Side-chain replacements in an antibody Fv against a Sphingobium TonB C-terminal domain-containing protein

The binder covered a target surface made of a loop running into a short helix, part of another helix and the neighbouring strands, with arginines lying among aromatic side chains. Every structure and binding outcome here was computed, and none was measured.

Target: MITAFLMMLATSTSEMPAVPTRLDTVPVIENWQGRSLSPRWSFDAQKVYRRGECHSAVNWRGSQLLEVDVLFLLAGDGTLLKVVPVNSECAEIDSFIGKRVTERLKSSFPASGSTEPQWMKSQVRFLWSD

Starting Fv: VH: EVKLHQSGAELVNPGASVKISCKAPGYNDTKDPMEWVKQRPGHGLEWIGEIYPKDGKTNYNEKFKDKATFTADTSSNTAYMQLSSLTSDDSAVYYCAKDLTAYWGQGTTVTVSS VL: DIELTQSPSSMYASLGERVTITCKASQDIGIRLNWFQQKPGKSPKTLIYHARLLWDGVPSRFSGSGSGQDYSLIISSLEFEDMGIYYCLQIQSLPFTFGGGTKLELK

Binder residues carry H: (heavy) or L: (light), numbered sequentially along each chain and not by an antibody scheme. Target residues have no prefix. The starting Fv was the initial lead.

The first candidate carried H:P33F, H:Y52K and L:I31V. H:P33 had rested against R40, H:Y52 had grazed it, and L:I31 had lain on L127 and W128. With these present, the predicted hold on the target loosened greatly. No reliable pose emerged, though a lysine near R40 may have been repelled.

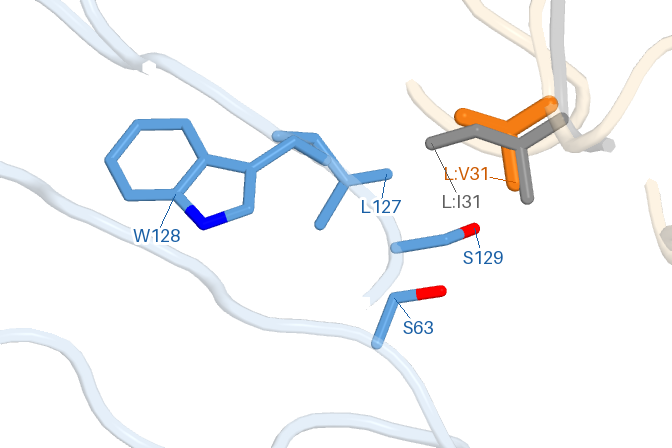
L:I31V overlaid on the earlier pose near L127 and W128, with the old side chain gray, the new one orange and target residues blue. These views use one predicted model apiece and draw its polar contacts as dashes; a bond that most other predictions lack is treated as absent in the text.

Next came H:D29Y, H:E35Y and L:R32D. H:D29 had paired with R104 while sitting near the like-charged E103, H:E35 had paired with R40, and L:R32 had touched F43 and hydrogen-bonded to the L127 backbone. In the model, this binder fell far short of the current lead. Its placement was uncertain, and removing acidic partners of the arginines was a plausible cause.

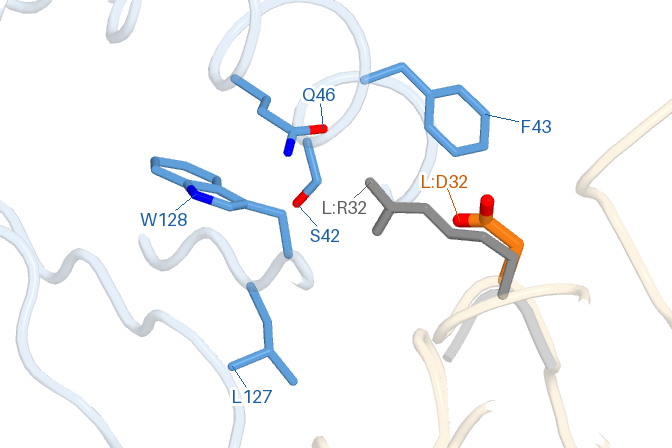
L:R32D overlaid on the earlier pose near F43, Q46 and L127.

H:E50Y and L:R52E followed in CDR-H2 and CDR-L2. H:E50 had formed a salt bridge with R40, while L:R52 had lain against W60 and R61, hydrogen-bonding to S63 and the R61 backbone. When evaluated, the pair hurt predicted binding badly. No pose could be trusted, but tyrosine could not have supplied the charge that R40 lost.

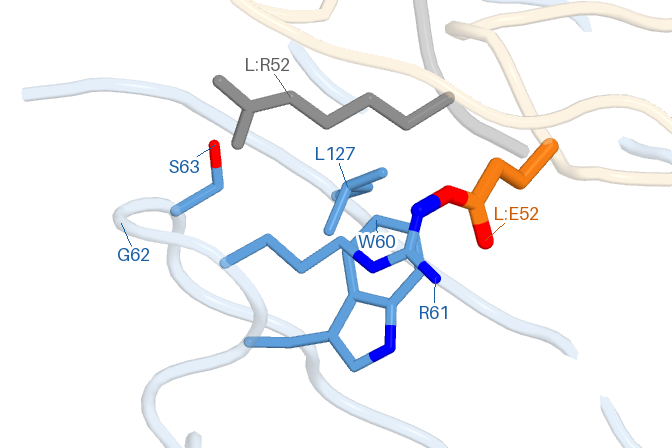
L:R52E beside W60, R61 and S63.

Another candidate combined H:G26L, at a glycine that had skimmed S107, with H:E35Y and L:R52W, at the partners of R40 and of W60 and R61. Swapped into the current lead, they severely impaired computed binding. The pose was again unresolved, and the recurrence of H:E35Y suggested that R40 needed that acid.

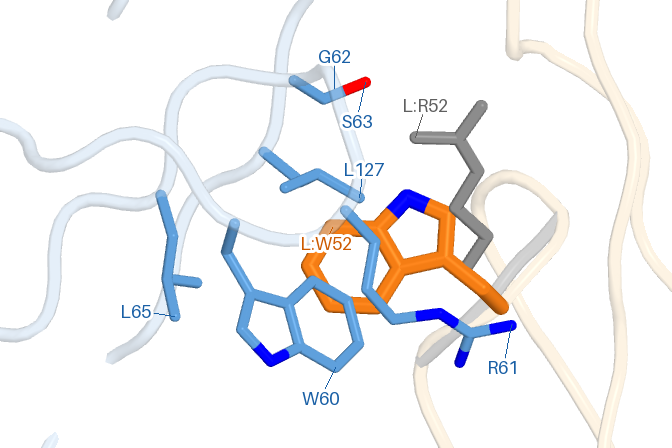
L:R52W overlaid on the earlier pose near W60, R61 and S63.

H:L100D and L:G30K, at positions without steady target contact, were tried with L:R52Q, at the arginine lying on W60 and R61. The predicted verdict was favorable, and this became the current lead. H:D100 in CDR-H3 nestled against P39 and R40, gaining a salt bridge to R40 and a hydrogen bond to its backbone. L:K30 only brushed S129. L:Q52 kept the packing without the hydrogen bonds. Extra acid at R40 and less positive charge beside R61 could both have helped.

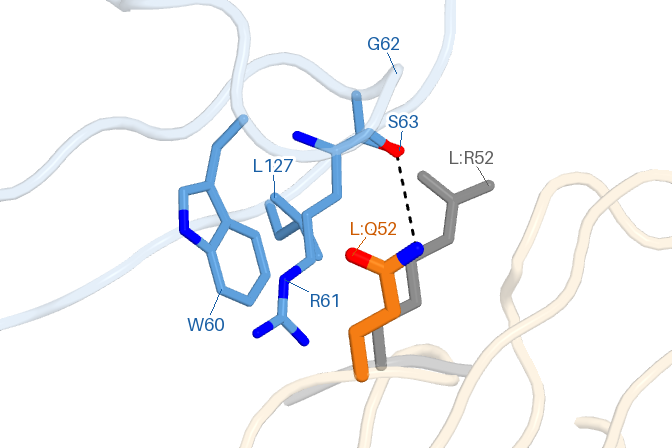
L:R52Q beside W60, R61 and S63.

H:D32Y, L:R32T and L:Y49W came next. H:D32 had hydrogen-bonded to S38 and W41 and paired with R104, L:R32 had touched F43, L127 and W128, and framework residue L:Y49 had covered S36 and P39. Given these replacements, the modelled grip slackened sharply. No dependable pose resulted, perhaps because a bulky, neutral ring suited the aspartate's polar site poorly.

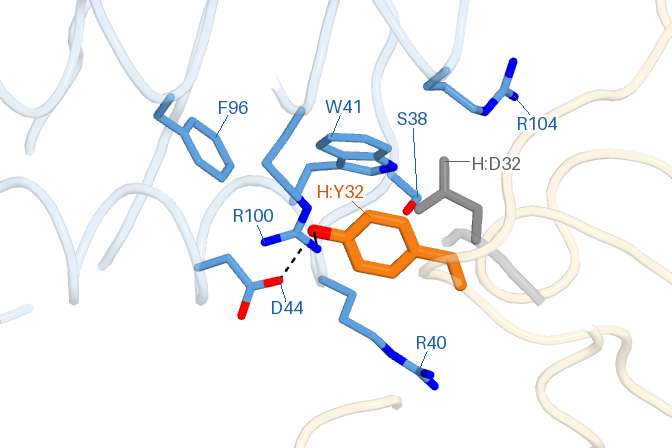
H:D32Y among S38, W41 and R104.

H:D100L undid the aspartate bound to R40, and L:F96W enlarged a CDR-L3 ring lying against the same arginine. With both in place, the binder was predicted to trail the current lead by a wide margin. L:W96 still met R40, but H:L100 merely grazed P39, and H:D32 left W41. The lost salt bridge was the likeliest explanation.

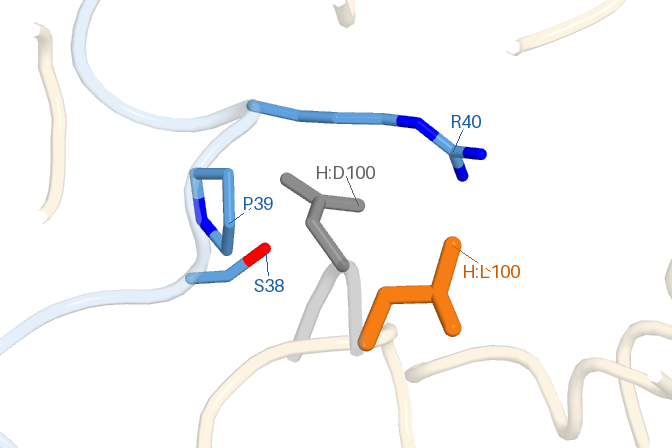
H:D100L beside S38, P39 and R40.

The next candidate held H:Y103H, L:W55S and L:L94E. H:Y103 had hydrogen-bonded to the Q33 backbone, L:W55 had covered S36 and P39, and L:L94 had just reached R40. On evaluation, the set hurt predicted binding. None of the new residues kept a steady contact, and serine was probably too small to cover P39 as tryptophan had.

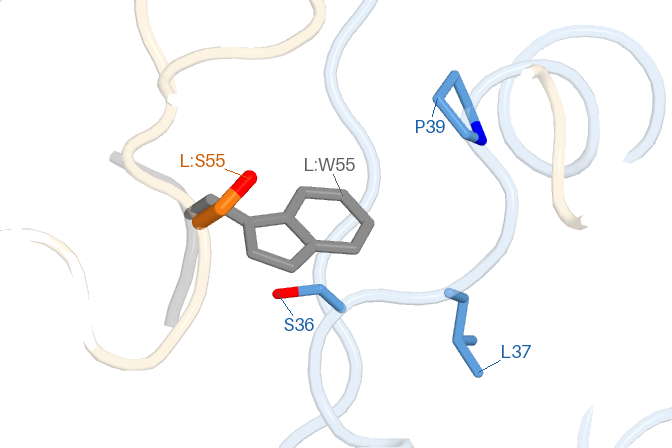
L:W55S near S36, L37 and P39.

H:Y103W and L:R32E revisited the contacts with Q33 and with F43, L127 and W128, alongside L:D56I, whose aspartate had touched R35 and hydrogen-bonded to S36. Put into the current lead, they greatly impaired modelled binding. H:W103 barely reached Q33, L:E32 only skimmed P39, and L:I56 lay against N31 instead. Isoleucine's side chain cannot hydrogen-bond, which may have released the S36 loop.

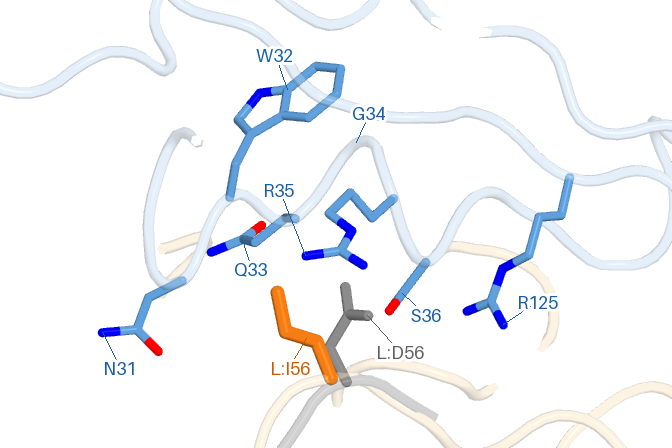
L:D56I near N31, R35 and S36.

H:K31Y and H:D99A were then paired. H:K31 by now only grazed E103, while H:D99 had hydrogen-bonded to S38 and paired with R104. The computed verdict was favorable, making this the current lead. H:Y31 lay against W41 and R100 and hydrogen-bonded to W41 through its backbone, while H:A99 still touched S38. Hydrogen bonds also appeared from H:T30 to E103 and from H:Y52 to R40. Aromatic packing may have outweighed the lost salt bridge, although neither replacement was tested alone.

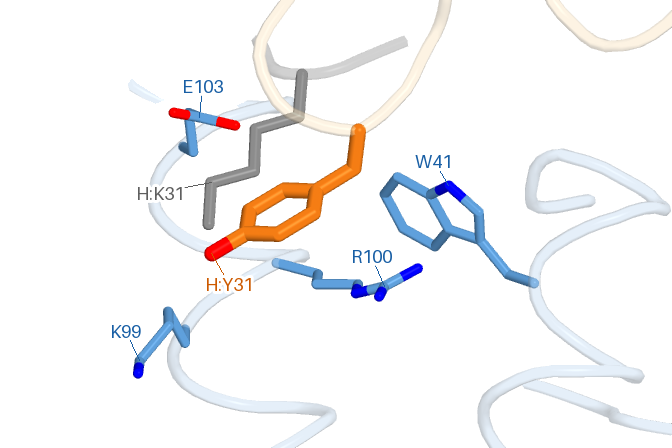
H:K31Y beside W41, R100 and E103.

H:G26F, H:Y31H and H:E35D followed. The glycine had skimmed R104 and S107, the tyrosine had lain on W41 and R100, and the glutamate had paired with R40. With these present, the predicted hold loosened. H:F26 found no steady partner, H:H31 kept only R100, and H:D35 hardly reached R40. Both shortened side chains seemed to lack the necessary reach.

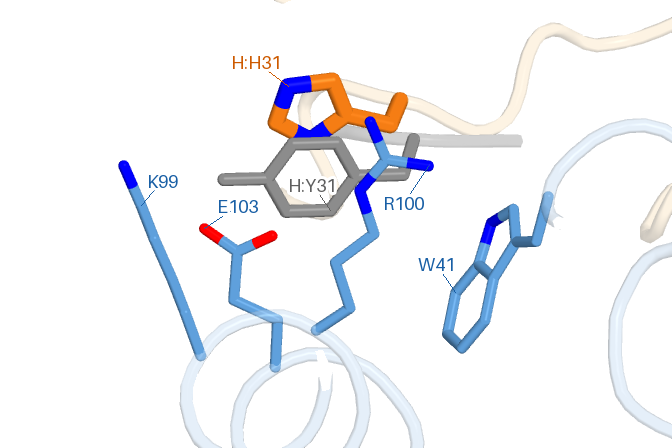
H:Y31H beside W41 and R100.

H:D100E lengthened the acid bound to R40, and L:R32I replaced an arginine that now touched F43 and hydrogen-bonded to Q46. So altered, the binder appeared far weaker than the current lead in the model. H:E100 kept the salt bridge but lost P39 and the backbone hydrogen bond, L:I32 kept only F43, and H:Y31 left W41. Charge alone was apparently insufficient at H:100, though L:R32I may have shared the blame.

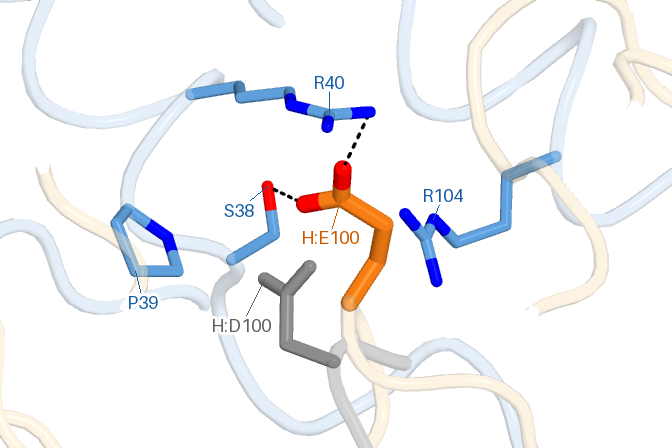
H:D100E near S38, P39 and R40, with the old binder overlaid on the new pose.

H:D32N neutralized the partner of S38 and R104, and H:Y103I replaced a ring that by then only brushed Q33 and S36. When assessed, the pair hurt computed binding severely. No credible pose was found. Since asparagine nearly matches aspartate in shape, the missing charge was the natural suspect.

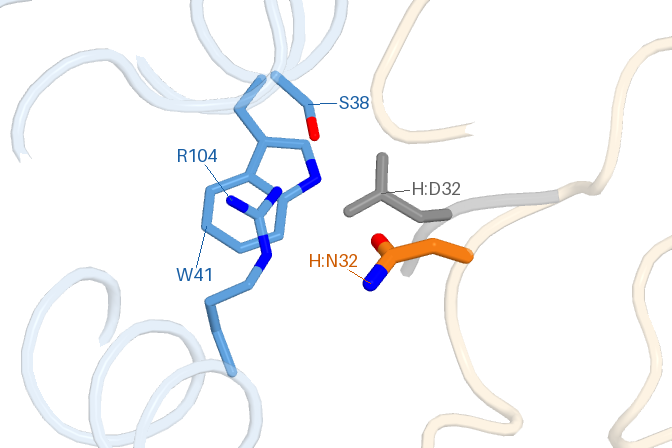
H:D32N overlaid on the earlier pose near S38, W41 and R104.

H:Y31H and L:R32I returned, at the contacts with W41 and R100 and with F43 and Q46, joined by L:K30D, whose lysine had grazed S129. Swapped into the current lead, they heavily impaired predicted binding. The pose was too uncertain to explain this, although both repeated replacements had shed contacts before.

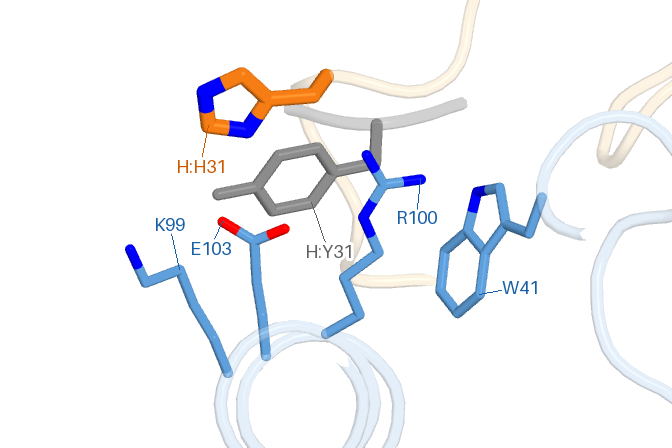
H:Y31H overlaid on the earlier pose near W41 and R100.

The best design carried H:K31Y, H:D99A, H:L100D, L:G30K and L:R52Q. It had a confidently modelled interface and was predicted to bind far better than the start.

Final Fv: VH: EVKLHQSGAELVNPGASVKISCKAPGYNDTYDPMEWVKQRPGHGLEWIGEIYPKDGKTNYNEKFKDKATFTADTSSNTAYMQLSSLTSDDSAVYYCAKADTAYWGQGTTVTVSS VL: DIELTQSPSSMYASLGERVTITCKASQDIKIRLNWFQQKPGKSPKTLIYHAQLLWDGVPSRFSGSGSGQDYSLIISSLEFEDMGIYYCLQIQSLPFTFGGGTKLELK

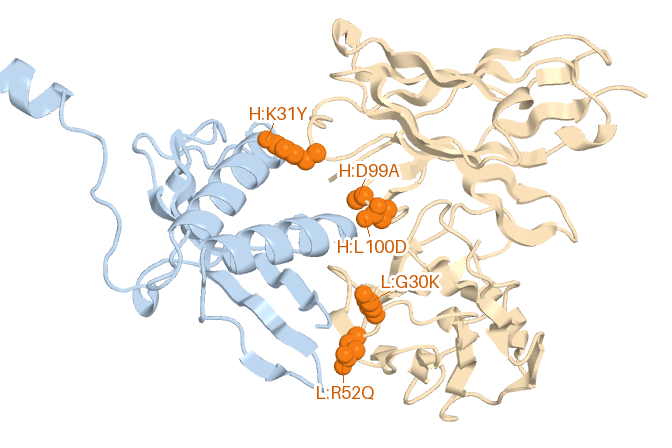
The final complex, with the target pale blue, the binder pale orange and side chains differing from the start as orange spheres.

The predictions favored acids around R40, with glutamates at H:35 and H:50 and aspartate at H:100, and another aspartate at H:32 facing S38 and R104. They favored tyrosine at H:31 against W41 and R100, aromatics at L:49 and L:55 over P39, aspartate at L:56 for S36, arginine at L:32 by F43 and Q46, and neutral glutamine at L:52 beside W60 and R61. They argued against neutralizing or resizing those acids, shrinking the rings at H:31 and L:55, or replacing L:R32, although the acid at H:99 could be spared. Because replacements always came in groups, each single-position preference remained an inference.